Minibinder mutations against a nuclear transport factor 2 family protein

The target was a nuclear transport factor 2 family protein from Alphaproteobacteria.

Target sequence: MTAKTPAGRLVTAFGDVAAMSALYAPDIEWSLPASLPFPRPMKGYDAVVAFNVAVWTENYYPDCSVTILDELGDEVASAVRFIYRARFKATGALYENEYTLFARGSAAGIAQVFEAMDSVAIIDQMGGGKVGDTFQKFLAAARPS

Starting binder: PDLQATQDAFAELSRDVREDESLTDEQKKAFLRMLITAMMFVFGAEGYDPEDIKRRFEAIAAQ

Computed backbone of the complex, before any changes:
């Protein structure tokens, strides 16, 4: 399925931060699920690009893939459901997870991204699920007031 | 968020990760690296220097 919306074009660009960032408005915001320890949202072009760079220099090898399962909406509001596959840099192990990404467009580019996935699957595939109690205490301490 | 409280909680978590013999060394590194990256963004949003935050949390993870 060829990408038809801003959300679809964005996820198709995953792994290529230059291609991804070319899609962004200067005031872009990107949110991950509350179960992950990131600001909600990460605000501004520089912060979002730095996040993308960190993902594909620290977490994954760049030979990732995206398979779009559903794509809905238009240039103003769009959503995709997709499978993301990559190799973790720390382990070489294959990571696979189902994601949904919602995007709001503007005249200047993508202005808002809400990315959701099975956060337990991320944590378990990195090995962190086995330290659950101290991880939850850490999340509570890091959470904005 | 409270930086000192978060550092203290991270120290506990890092110790549990290091002591968990069911995790490979690579899994330990991947998990802690993700959390350190997240703290750079959490405390960067609070006005801290992200590189200073990275160094602080890396030092705790190395204990």
């Amino acid at each position: 399925m060829t990408a038809k919306t801003p959300a679809g074009r964005l996820v198709t660009a995953f792994g290529d931060v230059a291609a991804m960032s070319a899609l962004y408005a200067p005031d872009i915001e990107w949110s991950l699920p509350a179960s992950l320890p990131f600001p909600r949202p990460m605000k501004g072009y520089d912060a979002v690009v730095a996040f993308n760079v960190a993902v594909w220099t620290e977490n994954y090898y760049p030979d990732c893939s995206v398979t779009i399962l559903d794509e809905l909406g238009d240039e103003v509001a769009s959503a995709v459901r997709f499978i993301y596959r990559a190799r973790f840099k720390a382990t070489g192990a294959l990571y696979e997870n189902e994601y949904t990404l919602f995007a709001r467009g503007s005249a200047a580019g993508i202005a808002q991204v809400f990315e959701a996935m099975d956060s337990v699957a991320i944590i378990d595939q990195m090995g962190g699920g086995k330290v659950g109690d101290t991880f939850q205490k850490f999340l509570a301490a890091a959470r904005p007031s | 968020p409270d930086l000192q409280a978060t550092q203290d909680a991270f120290a506990e978590l890092s110790r549990d990760v290091r002591e968990d013999e069911s995790l490979t060394d690579e899994q330990k590194k991947a998990f802690l690296r993700m959390l350190i990256t997240a703290m750079m963004f959490v405390f960067g949003a609070e006005g801290y220097d992200p590189e200073d935050i990275k160094r602080r949390f890396e030092a705790i993870a190395a204990q």

All structures and binding effects here were computed, so experiments might show something different.

1. The first mutation, A5T, changed the binder's Ala5, which grazed target Ala141 from helix 1. It was predicted to be neutral, and the starting design was kept. Thr5 also only brushed Ala141, probably lying too near the edge to matter.

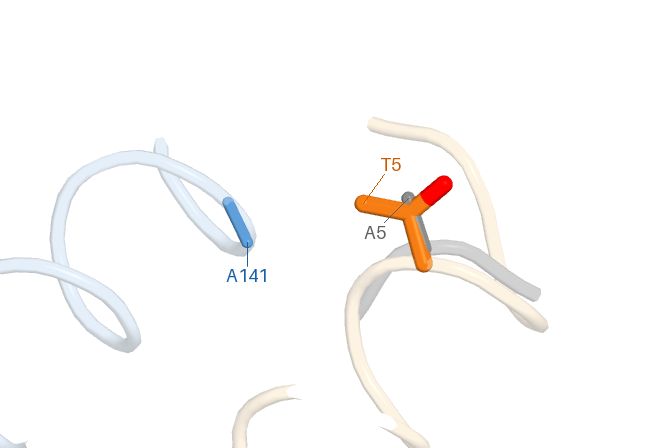
A5T beside target Ala141, with the old side chain in gray, the new one in orange and target residues in blue. Here and below, any dashes link polar atoms that lie close in one sampled model; the text goes by what most predictions agree on, which may be fewer bonds.

2. L13V shortened Leu13, which rested against target Thr134, Phe135 and Phe138 from helix 1. Predicted binding hardly changed, and leucine stayed. The model could not place Val13 reliably, so its contacts were unknown.

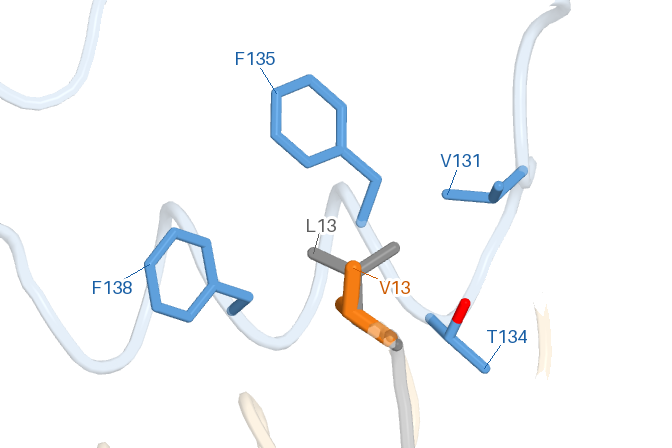
L13V with target Val131, Thr134, Phe135 and Phe138.

3. A38I and V42Y enlarged two helix 2 residues: Ala38 touched target Pro37 and Phe38, and Val42 touched target Pro39. The pair was computed to be neutral and was not kept. The pose was too uncertain to show how the added bulk fitted.

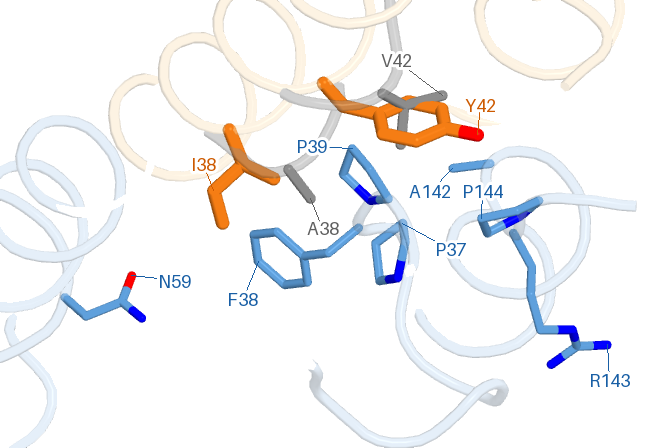
V42Y and A38I near target Pro37, Phe38 and Pro39.

4. L13W and M39Y put rings in place of Leu13, beside target Thr134, Phe135 and Phe138, and Met39, which met target Pro37, Phe138 and Ala142. This variant was less likely to bind, by the model. No dependable pose emerged, so crowding around Phe138 was only a guess.

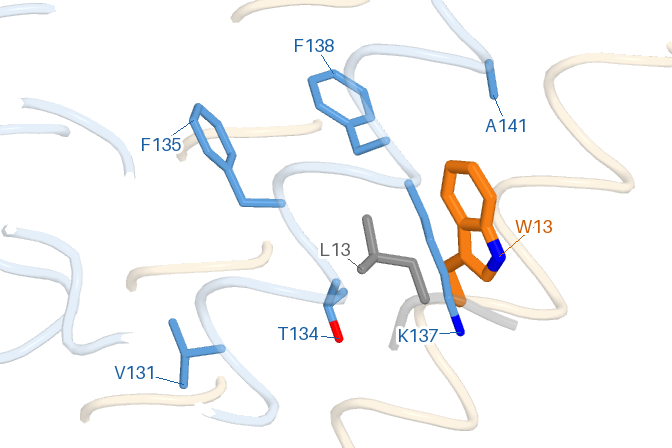
L13W near target Thr134, Phe135 and Phe138.

5. T6V, D8E and R33K came together. On helix 1, Thr6 touched target Phe138, Ala141 and Ala142 and hydrogen-bonded to the Ala141 backbone, while Asp8 had no lasting contact. On helix 2, Arg33 formed a salt bridge with target Glu58. The set was predicted to strengthen binding greatly and became the best design so far. Val6 kept the same neighbors without the hydrogen bond, Glu8 stayed free, and Lys33 lay against Glu58. Binder Asp16 gained target Lys130 and Val131, and binder Asp20 gained Val131, though some contacts elsewhere lapsed. Valine may have suited its nonpolar surroundings, but no mutation was tested alone.

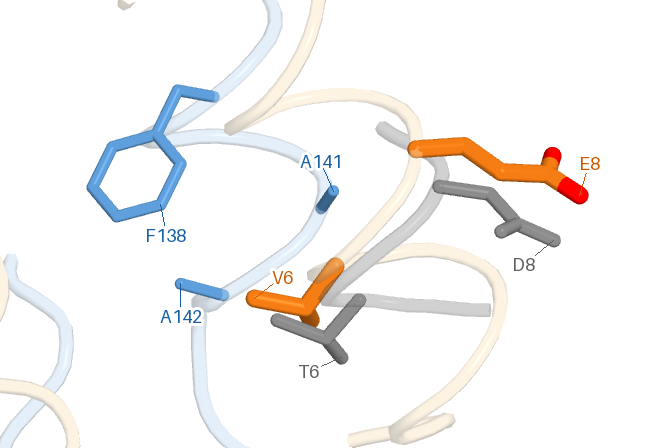
T6V and D8E with target Phe138, Ala141 and Ala142.

6. D16W replaced Asp16 of helix 1, which touched target Lys130 and Val131 and hydrogen-bonded to Thr134. It was computed to be highly unfavorable. Trp16 leaned on Thr134 without that bond, and binder Gln27 lost its hydrogen bond to target Thr91. The large ring probably both removed a polar anchor and shifted the binder.

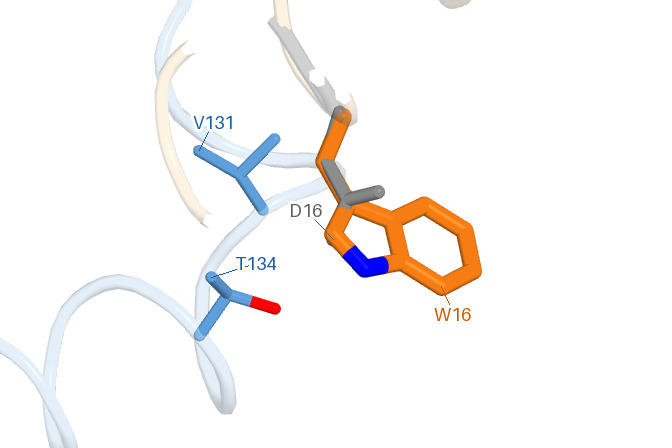
D16W with target Val131 and Thr134, the old binder overlaid on the new pose.

7. D20K reversed the charge of loop residue Asp20, next to target Val131, and M34L altered Met34, which reached target Asn59 and Met126 from helix 2. Together they were predicted to destabilize the complex severely. Neither new side chain could be located with confidence, leaving the cause open.

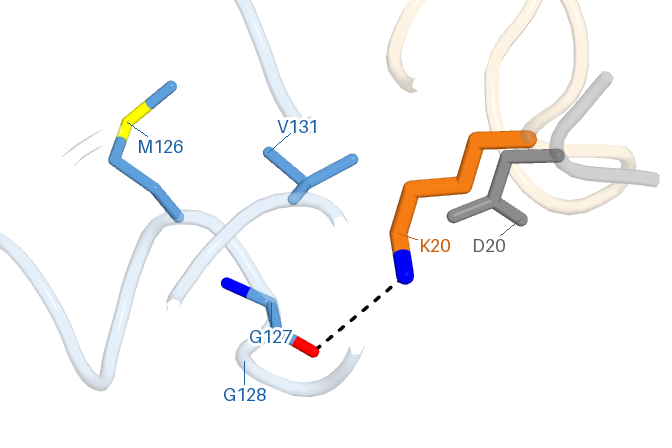
D20K near target Met126, Gly127, Gly128 and Val131.

8. A9V enlarged Ala9, which faced target Phe138 from helix 1. The mutation was predicted to be helpful and was carried forward. Val9 touched target Lys137 as well as Phe138, while binder Glu12 gained target Thr134 and binder Leu35 gained target Phe135. The extra methyl groups likely filled spare room against the target helix.

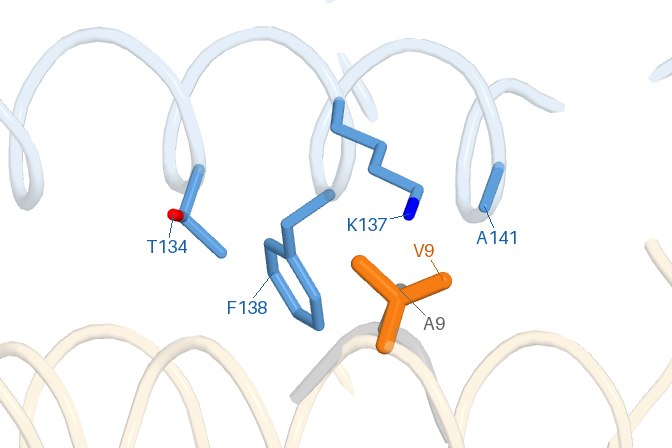
A9V with target Thr134, Lys137, Phe138 and Ala141.

9. L35F and A38W changed helix 2, where Leu35 contacted target Phe135 and Phe138 and Ala38 contacted target Phe38. The model rated this variant much less likely to bind. Phe35 kept leucine's partners and Trp38 added target Phe135 and Leu139, but binder Phe31 lost Phe135. The new rings may have overfilled an occupied patch.

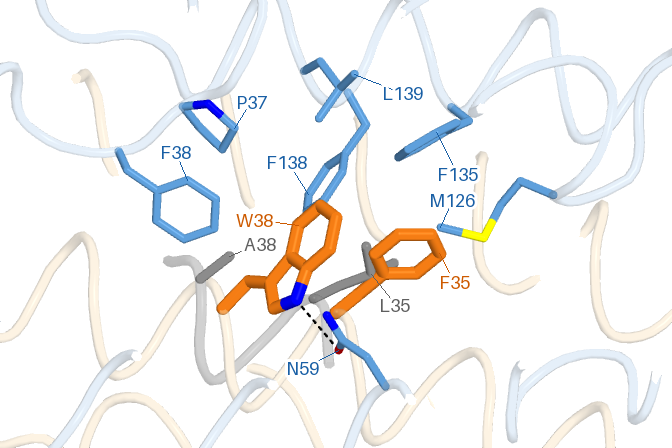
A38W and L35F among target Phe38, Phe135, Phe138 and Leu139.

10. L13M and K33Q replaced Leu13, against target Thr134, Phe135 and Phe138, and Lys33, against target Glu58. They were predicted to weaken binding sharply. Losing the positive charge near Glu58 could have contributed, but there was no trustworthy pose to support that reading.

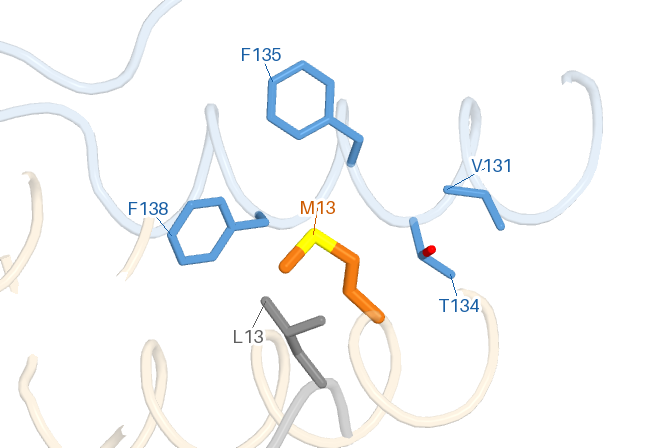
L13M beside target Val131, Thr134, Phe135 and Phe138.

11. D20N, M34S and L35Q were combined. Asp20 had touched target Val131, Met34 target Asn59 and Met126, and Leu35 target Phe135 and Phe138. The combination was computed to be unfavorable. Asn20 and Gln35 retained the old partners, whereas Ser34 hydrogen-bonded to Asn59 but no longer reached Met126. Poorer hydrophobic coverage of the target was a plausible cause.

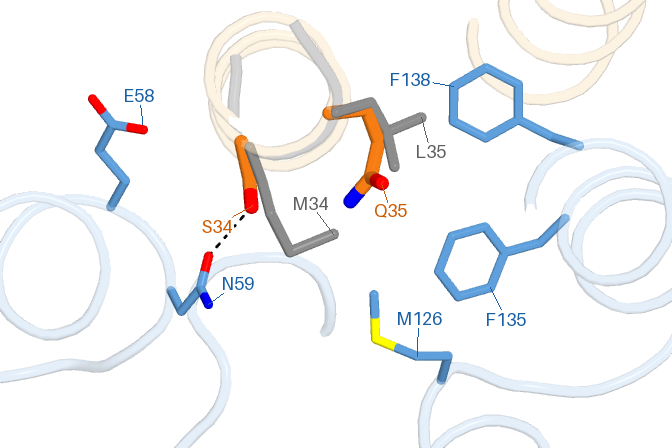
M34S and L35Q with target Asn59, Met126, Phe135 and Phe138.

12. D16G removed the side chain that bonded to target Thr134 and touched Lys130 and Val131, while A30Q lengthened Ala30 of helix 2, beside target Lys89. The pair was predicted to be very harmful. Gly16 only skimmed Val131, and Gln30 met target Phe88 and Ala90 as binder Gln27 and Phe31 lost Ala90. The missing hydrogen bond, glycine's flexibility in a helix, or competition for Ala90 could each have been responsible.

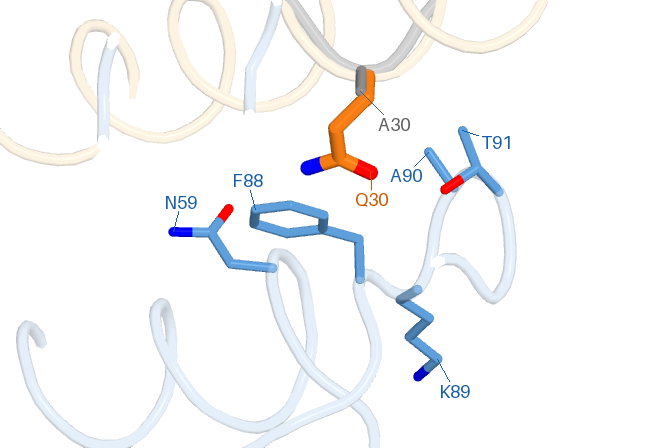
A30Q near target Phe88, Lys89 and Ala90, the old binder overlaid on the new pose.

13. L23R changed loop residue Leu23, in faint contact with target Ala90 and Thr91, and M40Q changed Met40 of helix 2, which had no regular target partner. This variant was predicted to stabilize the complex greatly and became the best design so far. Arg23 hydrogen-bonded to the backbones of target Ala90 and Met126, while Gln40 stayed off the interface. Binder Leu13 gained target Val131, and binder Glu19 and Asp20 took over target Lys130 from Asp16. Arginine's long, hydrogen-donating side chain plausibly helped by bridging separate target segments, although its effect was not isolated from M40Q.

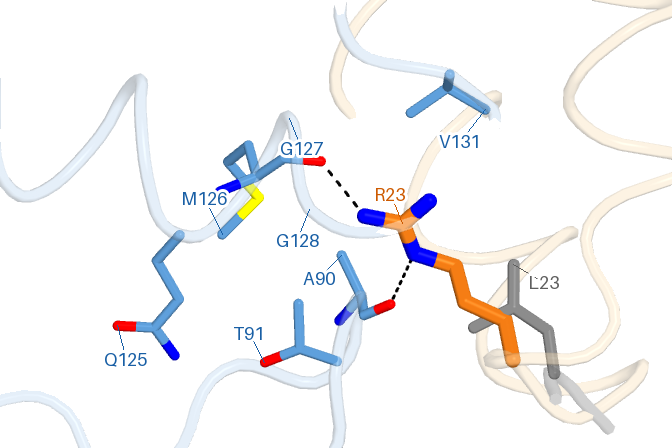
L23R with target Ala90, Thr91, Met126 and Gly127.

14. Q27F replaced Gln27 of helix 2, which lay on target Ala90 and Thr91 and hydrogen-bonded to the Thr91 backbone. Binding was predicted to weaken greatly. Phe27 touched target Thr91 and Met126, but its ring could not supply the hydrogen bond, which probably explained much of the loss.

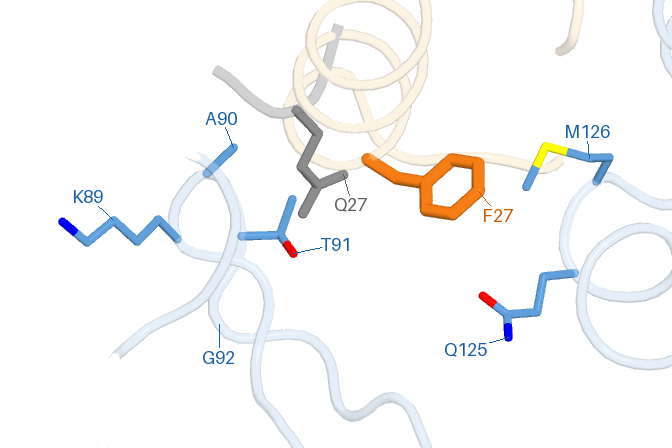
Q27F near target Ala90, Thr91 and Met126.

15. E12G, D16P and L35F altered Glu12, salt-bridged to target Lys137; Asp16, engaged with target Val131 and Thr134; and Leu35, against target Phe135 and Phe138. The set was computed to be strongly unfavorable. Its pose was unresolved, though glycine and proline may have disrupted helix 1 besides removing its polar links.

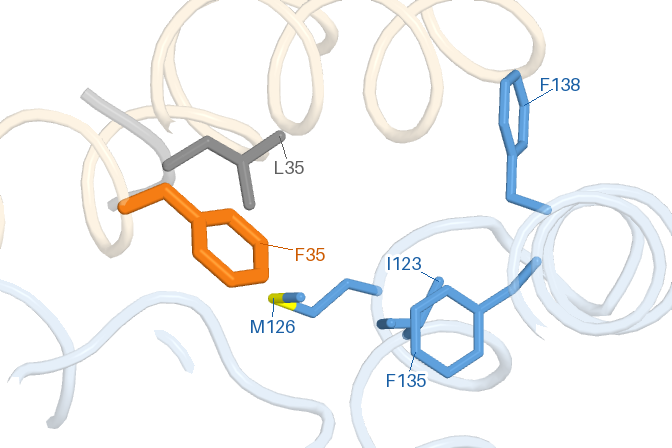
L35F with target Ile123, Met126, Phe135 and Phe138.

16. F10D put a charge in place of Phe10, which touched target Phe138 from helix 1. It was predicted to be harmless but was not adopted. Asp10 still met Phe138 as nearby contacts rearranged, suggesting that a ring was dispensable here.

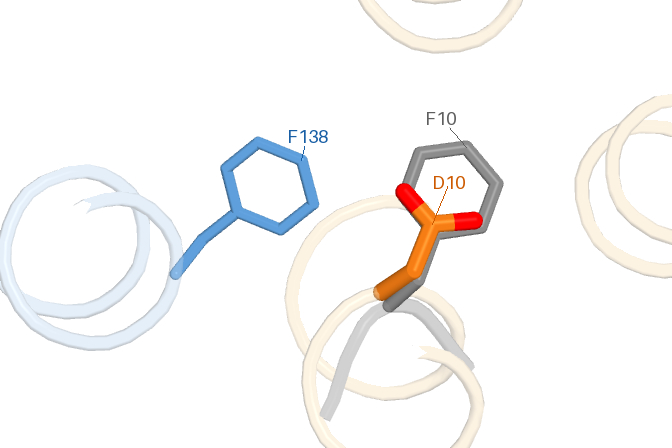
F10D beside target Phe138.

17. F31H and V42M changed helix 2, where Phe31 contacted target Ala90, Met126, Val131 and Phe135, and Val42 contacted target Pro37. By the model, the variant was about as likely to bind as the best design so far, which was retained. His31 kept only Ala90 and Met126, while Met42 added target Phe38, Pro39 and Pro144. A loss and a gain may have canceled.

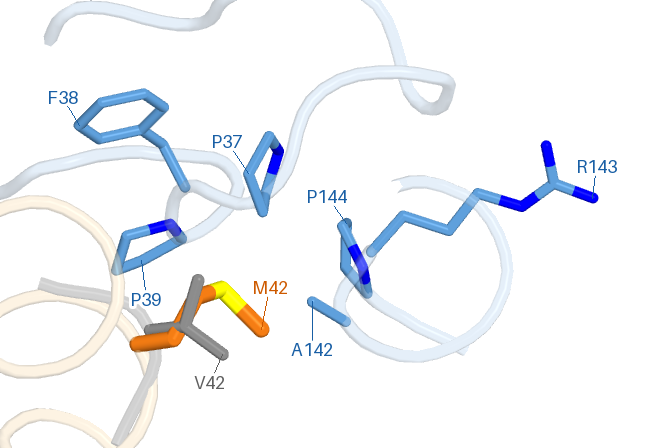
V42M with target Pro37, Phe38, Pro39 and Pro144.

18. A30I and F41L replaced Ala30, beside target Lys89, and Phe41, which nestled among target Phe38, Pro39, Met42, Ala50 and Phe51. They were predicted to destabilize the complex. Ile30 added target Ala90, and binder Arg23 lost its hydrogen bond there. Leu41 gave up target Met42 and Ala50 for Ala47, and binder Thr37 lost its hydrogen bond to target Glu58. Either crowding near Ala90 or a less well filled pocket could have been the reason.

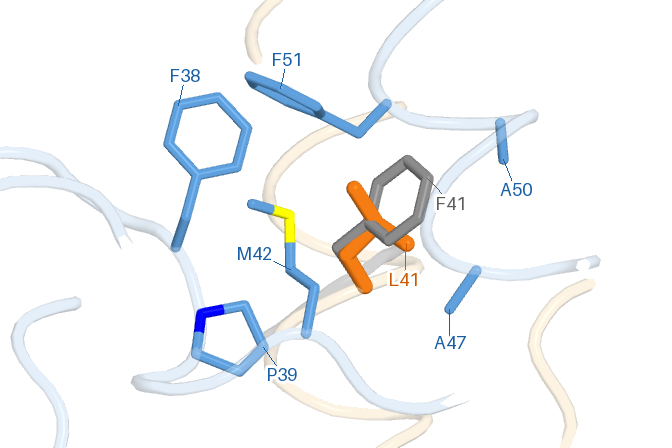
F41L among target Phe38, Pro39, Met42, Ala47, Ala50 and Phe51.

The best design overall was variant 13, carrying T6V, D8E, A9V, L23R, R33K and M40Q. It was predicted to bind much more strongly than the starting design, with a confidently modeled interface.

Final binder: PDLQAVQEVFAELSRDVREDESRTDEQKKAFLKMLITAMQFVFGAEGYDPEDIKRRFEAIAAQ

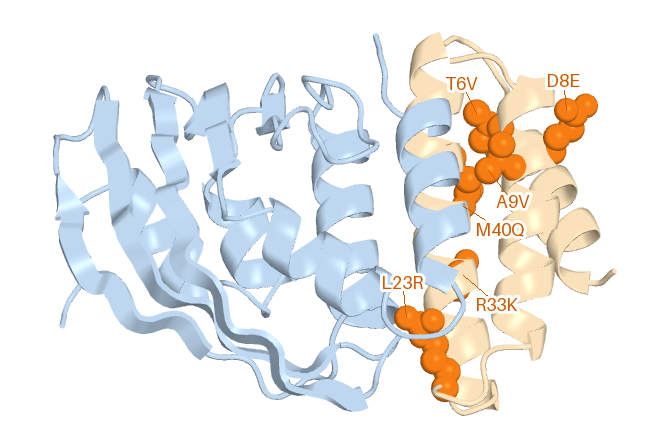
The final complex, with the target in pale blue, the binder in pale orange and the mutated side chains as orange spheres.

The predictions favored moderately sized nonpolar side chains over the target's Phe135 and Phe138 patch, supplied by binder Val6, Val9, Leu13 and Leu35. Of these, only Val9 showed a benefit on its own. Binder Met34 against target Met126, and binder Phe41 between target Phe38 and Phe51, also appeared worth keeping, though they were changed only in combinations.

Around this core, the predictions favored hydrogen-bonding side chains: binder Asp16 for target Thr134, Gln27 for the target's Thr91 backbone, and probably Arg23 for the target's Ala90 and Met126 backbones. The best design also kept opposite charges paired, binder Glu12 with target Lys137 and binder Lys33 with target Glu58, while binder positions 5 and 10 tolerated the changes tried. The clearest things to avoid were aromatic replacements at binder positions 16 and 27. On the weaker evidence of combined mutations, the model also disfavored glycine or proline at 16, large rings at 35 and 38 together, and polar residues at 34 and 35.